Nanobody substitutions against an antibiotic biosynthesis monooxygenase

The target is an antibiotic biosynthesis monooxygenase from Gammaproteobacteria, or possibly one domain of it.

Target sequence: MIYVTAELQIKPEVDLIQAKQQIQTFCSDMESEVGCVQATATYDVEDERRVILWERYQDQAAIEAHFAMPHTQAFIALGLTELVKATNSRF

Starting nanobody, numbered sequentially: QVQLVESGGGLVQAGGSLRLSCAASGIISSIFYMGWYRQAPGKERELVAGIVLSSGATYYADSVKGRFTISRDNAKNTVYLQMNSLKPEDTAVYYCAAMRFYSYSYDYWGQGTQVTVSS

Computed backbone of the complex, before any changes:
Amino acid sequence: MIYVTAELQIKPEVDLIQAKQQIQTFCSDMESEVGCVQATATYDVEDERRVILWERYQDQAAIEAHFAMPHTQAFIALGLTELVKATNSRF
Amino acid sequence: QVQLVESGGGLVQAGGSLRLSCAASGIISSIFYMGWYRQAPGKERELVAGIVLSSGATYYADSVKGRFTISRDNAKNTVYLQMNSLKPEDTAVYYCAAMRFYSYSYDYWGQGTQVTVSS
Repeated sequence: MIYVTAELQIKPEVDLIQAKQQIQTFCSDMESEVGCVQATATYDVEDERRVILWERYQDQAAIEAHFAMPHTQAFIALGLTELVKATNSRF
Repeated sequence: QVQLVESGGGLVQAGGSLRLSCAASGIISSIFYMGWYRQAPGKERELVAGIVLSSGATYYADSVKGRFTISRDNAKNTVYLQMNSLKPEDTAVYYCAAMRFYSYSYDYWGQGTQVTVSS
């Protein structure tokens, strides 16, 4: 089991309500993947444009498959966010 | 710091073929996904094909499925786009792009190579 936090910044020119809706849809699509156990978006209480995606994958192969999925590439193409920091961890 | 250099663009008649190359250099150990975008005049960039470097898993846009093939040569740190049965609507600047694990954005971009398909 691999745990990932992906901290993203919603770009200032992007509509916040639309961005949150697209991120929620993306998380739902992620949880439809065979190897994705969890995909949850949370927002910084002091800056709603800073989002953390809480992700859990069965293994590294599941992470690699996730990035080849059409829904993942469609989300990236929307250009809503930039990476702040990502961390993967395990027990 | 990663640099991406595209090559292989040019002018070709409809129905013809081209093979694009993208050579990666620099600190490439963190790159796990590479892809090809294209941008035609007056249009937005669109993802054409992508590949996970370690597993070889691929993505193709519907408009190119069955005509384009992405592949990799990890020993040369290079990805290729074989473009067959080219159509005038494939005319665009083709950009190589690379993504680090978990970034959800392409961190590195090449300068682009022009592909022109004449009728």

All structures and changes in binding described here are computational predictions, unconfirmed by measurement.

Problem. The first candidate makes two substitutions in the nanobody's CDR3 loop, Y102F and S105F. Tyr102 lies against the target's Val4, Ile63, Phe67, Ala86 and Asn88, hydrogen-bonding to the last, while Ser105 grazes Ile76, Thr81 and Leu83. How does this compare with the starting design, our first reference?

Solution. Predicted binding is reduced, so the reference stays. Phe102 keeps the target's Val4, Ile63 and Phe67 and adds Glu55 and Tyr57, while Phe105 meets Glu82. Losing the hydroxyl and its hydrogen bond may matter, but either substitution could be responsible.

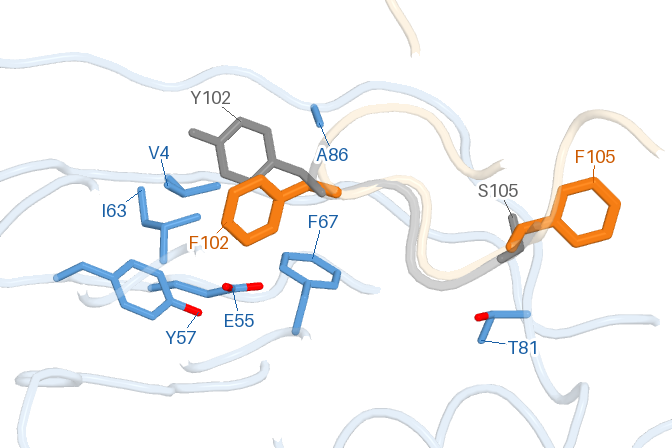
Y102F and S105F, with old side chains gray, new ones orange and target residues blue, including Val4, Glu55, Ile63 and Phe67. Only one of the repeated predictions is pictured each time, with dashes for its possible hydrogen bonds; the discussion ignores those that don't recur across predictions.

Problem. Binder Ser55, in CDR2, rests against the target's Glu64, and Tyr102 has the contacts just described. What follows from S55G with Y102N?

Solution. The pair is predicted to be beneficial and becomes the reference. Gly55 hydrogen-bonds to the target's Glu64 through its backbone, and Asn102 touches Ala6 and hydrogen-bonds to Glu55. The binder's Ala57, Tyr59 and Phe101 gain contacts with target Glu64, Ala68 and Val4, respectively. Smaller residues may let the loops settle closer, though neither substitution can be credited alone.

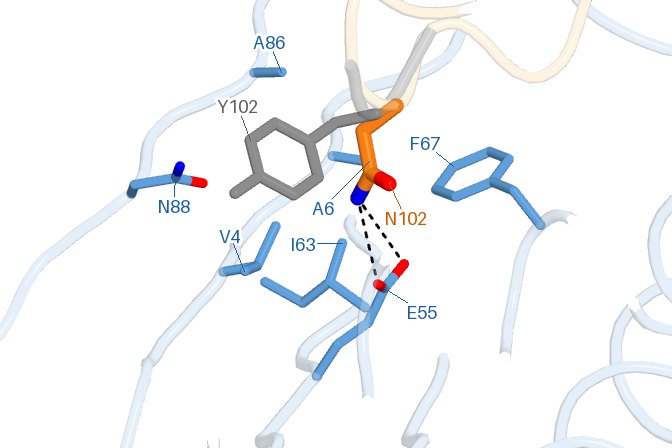
Y102N with target Val4, Ala6, Glu55, Phe67 and Asn88.

Problem. Phe32 in CDR1 contacts the target's Phe67, and Ser54 in CDR2 hydrogen-bonds to its Glu64. What happens with F32W and S54H?

Solution. This candidate is a poorer predicted binder and is dropped. Trp32 spreads across the target's Ile63, Glu64 and Phe67, and His54 keeps the hydrogen bond, but binder Asn102 leaves target Ala6. The added bulk may disturb the fit.

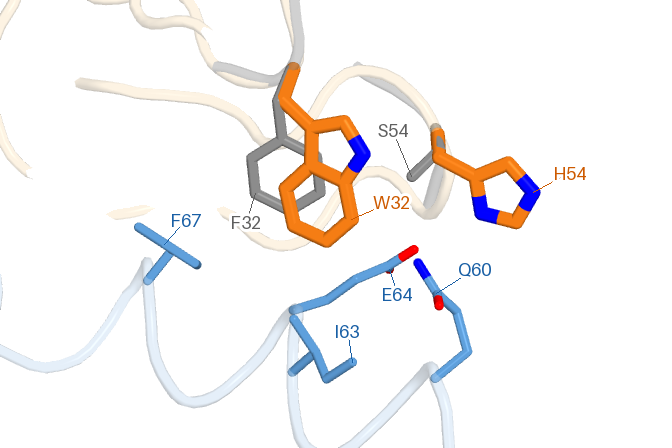
F32W and S54H with target Ile63, Glu64 and Phe67.

Problem. In CDR3, Arg100 only brushes the target's Leu83, whereas Phe101 sits on Val4, Ile63 and Asn88. How do R100K and F101R fare?

Solution. Predicted binding is essentially unchanged, and the reference stands. Lys100 finds no lasting partner, and Arg101 just skims the target's Leu83. Binder Asn102 trades target Ala6 and Glu55 for Ala86. The ring at 101 appears dispensable despite its contacts.

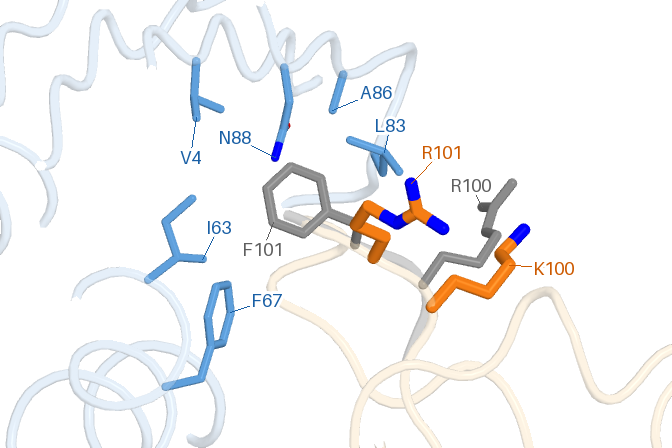
R100K and F101R with target Val4, Ile63, Leu83 and Asn88.

Problem. Val52 in CDR2 leans on the target's Glu64. What does V52T, a polar residue of similar shape, do?

Solution. It is predicted to be neutral and is not kept. Thr52 holds the contact and adds a hydrogen bond to the target's Glu64. That bond may only repay the cost of taking both groups away from water.

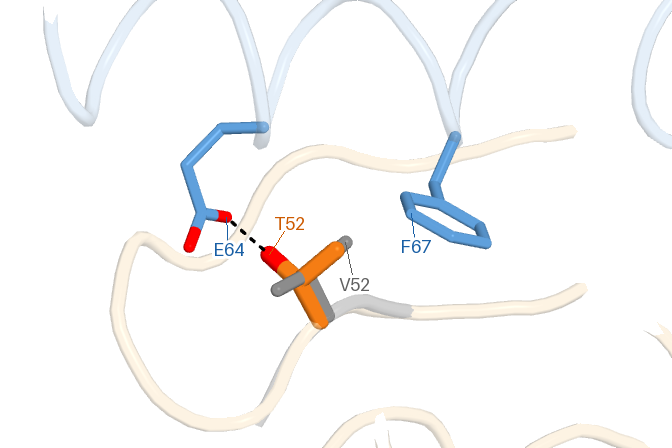
V52T with target Glu64 and Phe67.

Problem. Consider F32S, which puts a small polar side chain where a binder ring meets the target's Phe67. Which way does the prediction move?

Solution. Predicted binding is sharply reduced, and Phe32 stays. Ser32 makes no stable contact, and the binder's Tyr59, Phe101 and Asn102 lose target Gln73, Val4 and Ala6, respectively. The ring probably both covers a hydrophobic surface and helps seat the other loops.

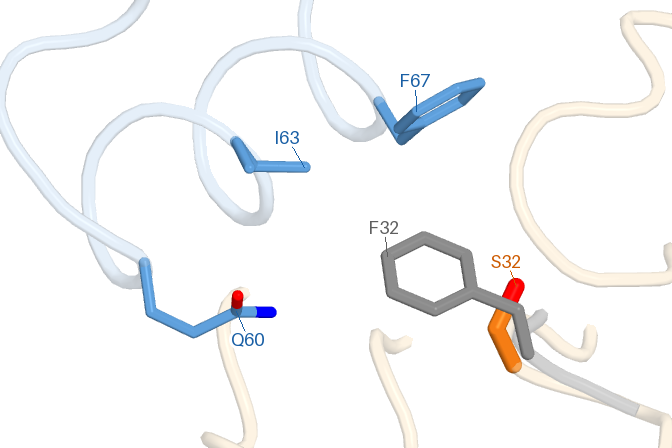
F32S with target Gln60, Ile63 and Phe67.

Problem. Ser103 in CDR3 touches the target's Leu83. How does S103F compare?

Solution. The substitution is predicted to be deleterious and is set aside. Phe103 still reaches only the target's Leu83. Binder Phe32 gains target Glu64 and Asn102 bonds to Asn88, but Ala57, Phe101 and Asn102 each lose a contact. The ring seems to shift its neighbours without finding a new partner.

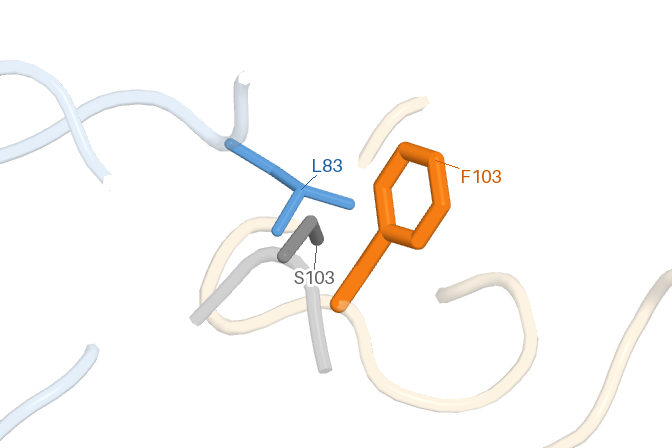
S103F with target Leu83.

Problem. Binder Phe101 still lies on the target's Val4, Ile63 and Asn88. What is the effect of F101P?

Solution. Predicted binding is improved, making this the new reference. Pro101 merely grazes the target's Leu83. Binder Phe32 takes up target Glu64 as Ala57 releases it, and Asn102 moves from target Ala6 and Glu55 to Ala86. These contacts do not explain the gain. Proline restricts the backbone and may favor a suitable CDR3 shape.

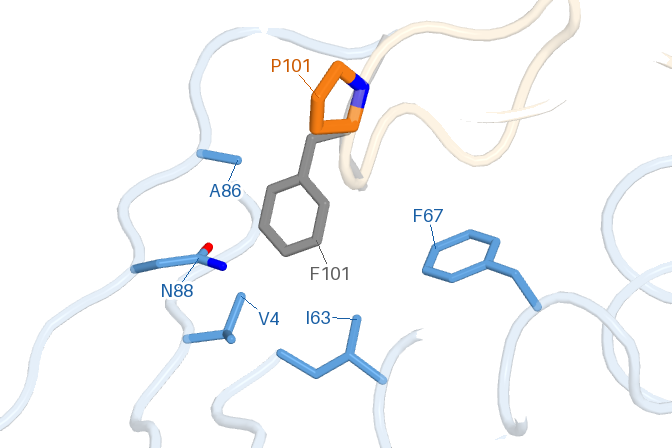
F101P with target Val4, Ile63, Phe67 and Asn88.

Problem. Binder Phe32 now touches the target's Glu64 and Phe67, and Ser103 its Leu83. What comes of F32W with S103N?

Solution. The result is a much poorer predicted binder, which is discarded. Trp32 contacts the target's Ile63 and Phe67 but not Glu64, and Asn103 remains on Leu83. Both candidates with Trp32 have lost ground, hinting that it is too large, although neither tests it alone.

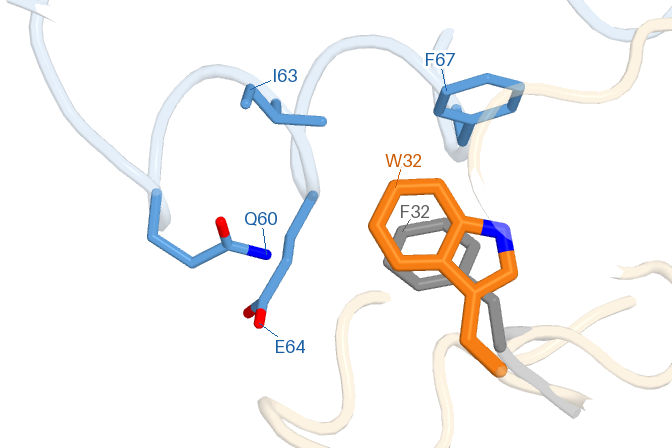
F32W with target Ile63, Glu64 and Phe67.

Problem. The backbone of binder Gly55 hydrogen-bonds to the target's Glu64. What does G55T bring?

Solution. It is predicted to be strongly deleterious, so glycine stays. Thr55 presses on the target's Glu64 without the backbone bond. Binder Tyr59 loses target Ala68, and Tyr104 exchanges Thr72 for Ala6. A branched side chain may prevent the close approach or backbone turn that glycine allows.

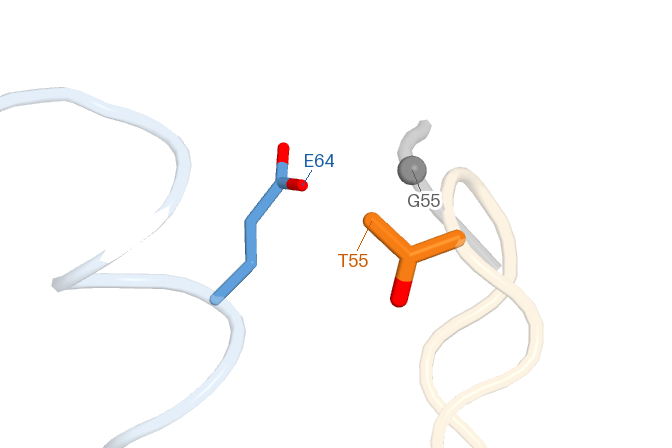
G55T with target Glu64.

Problem. Tyr59 in CDR2 spans the target's Ala68, Pro70 and Gln73. Where does Y59E leave the design?

Solution. Predicted binding is reduced, and the tyrosine is retained. Glu59 keeps the target's Ala68 and Pro70 but loses Gln73. A carboxylate is probably a poor cover for this uncharged patch.

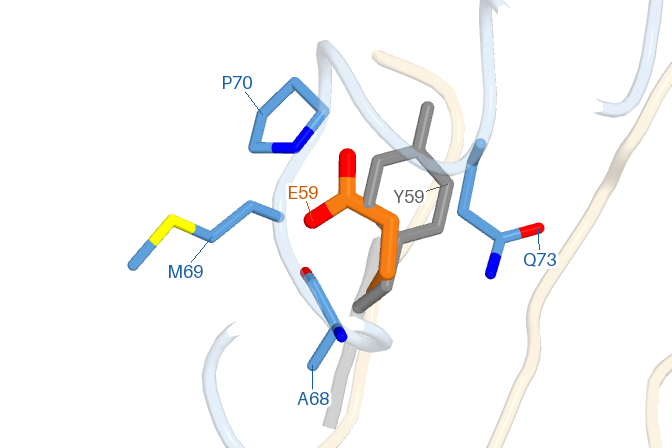
Y59E with target Ala68, Met69, Pro70 and Gln73.

Problem. Tyr33 in CDR1 contacts the target's Phe67 and Gln73, and binder Ser54 bonds to its Glu64. What about Y33I with S54H?

Solution. Together they are predicted to be neutral, leaving the reference in place. Ile33 keeps only the target's Phe67, His54 both bonds to and rests on Glu64, and binder Asn102 gains target Val4. Both may be tolerated, or their effects may cancel.

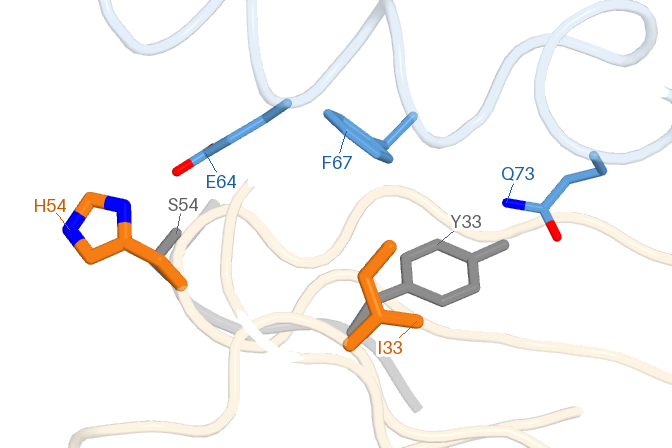
Y33I and S54H with target Glu64, Phe67 and Gln73.

Problem. Tyr104 in CDR3 sits among the target's Leu8, Phe26, Leu53, Glu55, His66, Phe67, Thr72, Phe75 and Ile76, hydrogen-bonding to Glu55 and His66. How is Y104D received?

Solution. Predicted binding is greatly reduced, and the candidate is rejected. The complex cannot be modelled with confidence, so no new contacts can be assigned. Aspartate would presumably leave this largely hydrophobic pocket unfilled and bring a negative charge toward the target's Glu55.

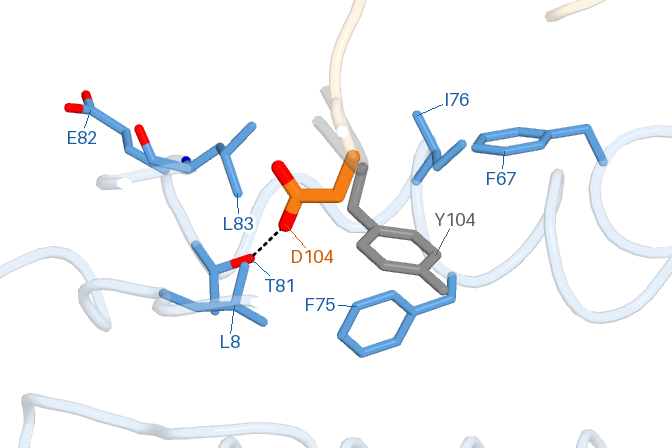
Y104D with target Leu8, Phe67, Phe75 and Ile76.

Problem. Y33F removes just the hydroxyl from the binder residue touching the target's Phe67 and Gln73. Does it matter?

Solution. This is a better predicted binder and takes over as the reference. Phe33 contacts only the target's Gln73, and binder Tyr104 loses its packing against target Glu55 while keeping the hydrogen bond. The contacts offer no clear explanation. Perhaps the hydroxyl, which had no hydrogen bond to the target, was costly to bury.

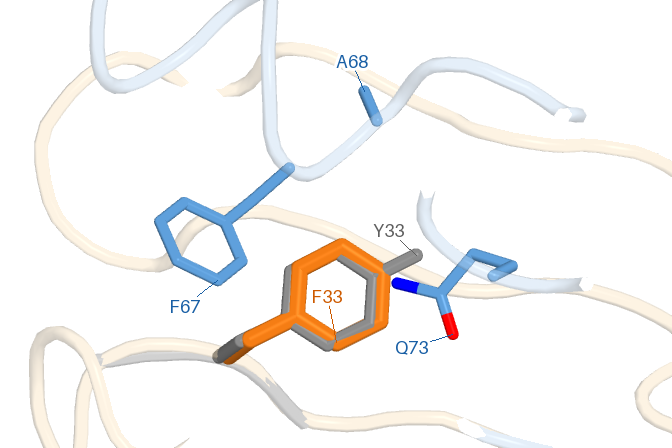
Y33F with target Phe67, Ala68 and Gln73.

Problem. Binder Phe33 now rests on the target's Gln73 alone. What results from F33G?

Solution. The prediction is deleterious, and Phe33 stays. Gly33 has no persistent contact with the target. Some hydrophobic bulk seems useful here, consistent with the earlier neutral candidate carrying isoleucine.

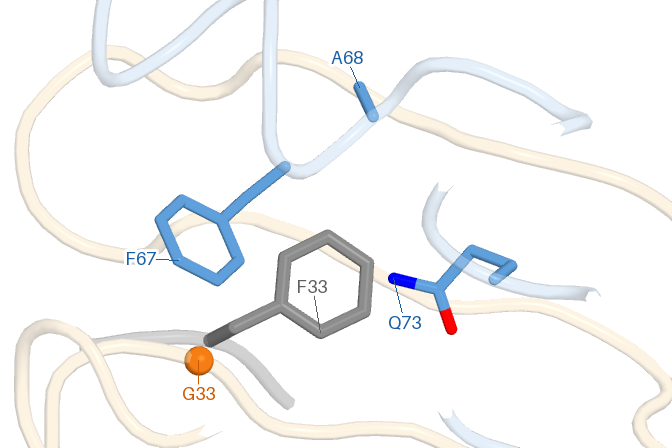
F33G with target Phe67, Ala68 and Gln73.

Problem. Binder Tyr104 still fills its pocket and bonds to the target's Glu55 and His66. What happens with Y104S, which offers a hydroxyl without a ring?

Solution. The candidate is a far poorer predicted binder and is dropped, again with no reliable placement on the target. Serine is probably too short to fill the pocket or reach those partners, suggesting that aspartate's charge was not its only problem.

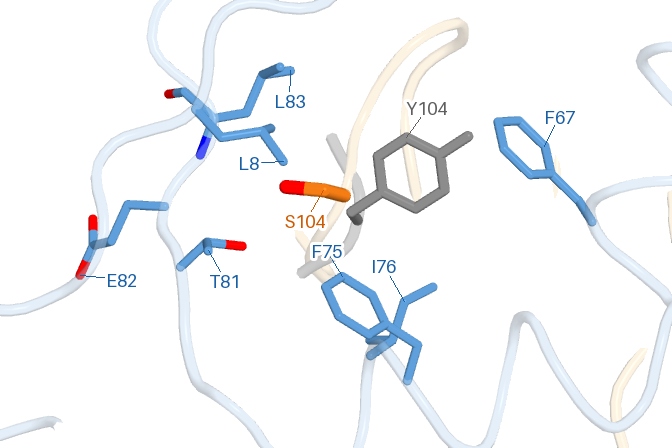
Y104S with target Leu8, Phe67, Phe75 and Ile76.

Problem. In CDR3, Pro101 lightly touches the target's Leu83, and Ser105 its Ile76 and Thr81. How do P101A and S105N compare?

Solution. Predicted binding is about the same, so the reference holds. Ala101 and Asn105 keep these faint contacts, and Asn105 also grazes the target's Glu82. Unless the two effects cancel, alanine serves as well as proline, so rigidity is unlikely to be the whole reason for the earlier gain.

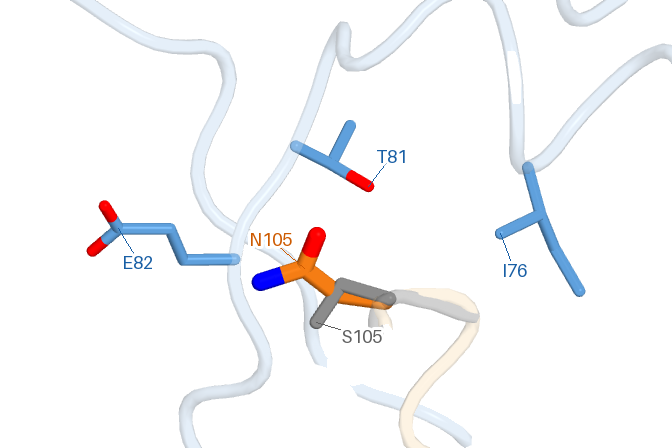
S105N with target Ile76, Thr81 and Glu82.

Problem. Binder Ser103 remains against the target's Leu83. What does the long, charged side chain of S103R do?

Solution. Predicted binding is reduced, and serine is kept. Arg103 touches the same leucine and gains no partner for its charge. The contacts say little more, but every larger residue tried here has been in a poorer candidate, suggesting a preference for small size.

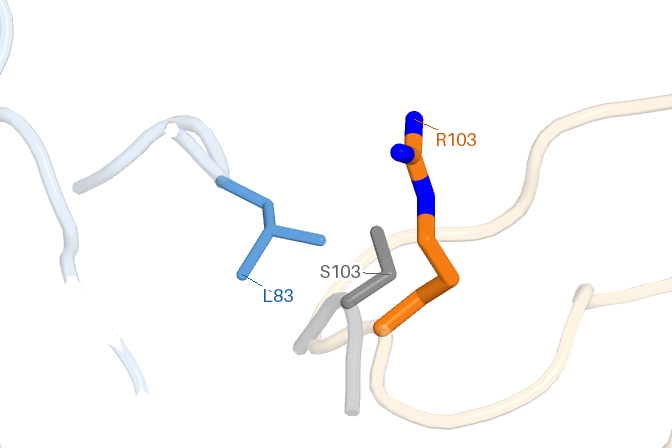
S103R with target Leu83.

Problem. Y104L puts an aliphatic side chain in the pocket where binder Tyr104 meets the target's hydrophobic residues and bonds to its Glu55 and His66. What is the outcome?

Solution. It is predicted to be highly deleterious and is not adopted. Leu104 reaches the target's Leu8, Phe26, Phe67 and Ile76 but loses Leu53, His66, Thr72, Phe75 and both hydrogen bonds. Binder Gly55 picks up a backbone bond to target Glu64, evidently too little to compensate. Hydrophobicity alone seems insufficient without tyrosine's reach and hydroxyl.

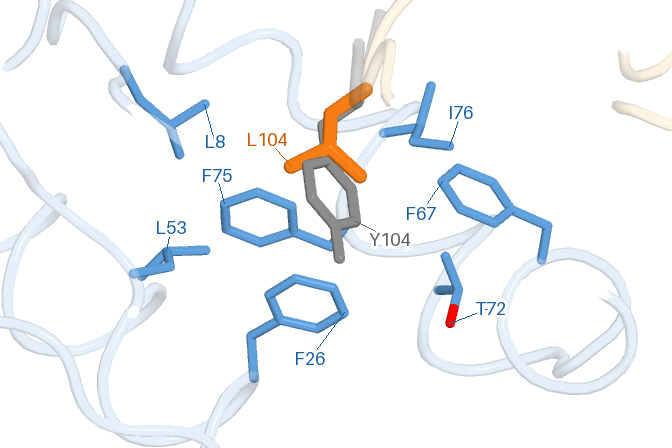
Y104L with target Leu8, Phe26, Leu53, Phe67 and Ile76.

The best design overall carries Y33F, S55G, F101P and Y102N. It is a far better predicted binder than the start, and its interface is modelled with confidence.

Final sequence: QVQLVESGGGLVQAGGSLRLSCAASGIISSIFFMGWYRQAPGKERELVAGIVLSGGATYYADSVKGRFTISRDNAKNTVYLQMNSLKPEDTAVYYCAAMRPNSYSYDYWGQGTQVTVSS

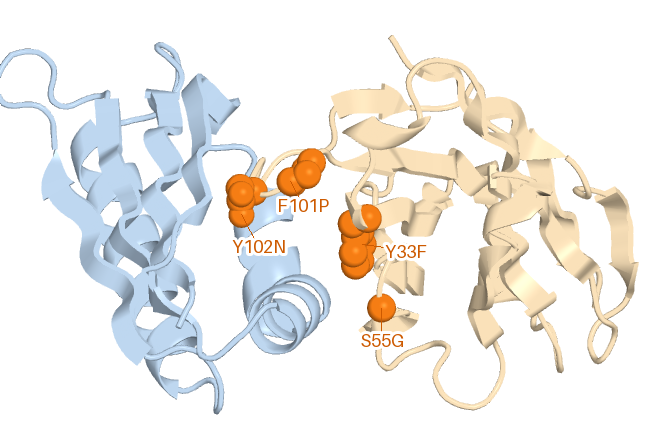
The final complex, with the target pale blue, the binder pale orange and side chains that differ from the start as orange spheres.

Above all, the predictions favor tyrosine at binder position 104, filling the target's hydrophobic pocket and hydrogen-bonding to Glu55 and His66. They also favor phenylalanine at 32 against the target's Phe67, phenylalanine at 33 against Gln73, and tyrosine at 59 across Ala68, Pro70 and Gln73. Binder Val52 and Ser54 engage target Glu64. The binder's Leu47, Met99 and Tyr106, never varied, add contacts among target Phe67, Gln73 and Ile76.

Around these anchors, the predictions favor compact binder residues: glycine at 55, proline or perhaps alanine at 101, serine at 103, and asparagine at 102, which ends up bonded to the target's Asn88 but was only introduced alongside Gly55. They disfavor replacing Tyr104 with aspartate, serine or leucine, stripping the bulk from 32 or 33, threonine at 55, glutamate at 59, larger residues at 103, and probably tryptophan at 32. Extra contacts alone do not ensure better predicted binding.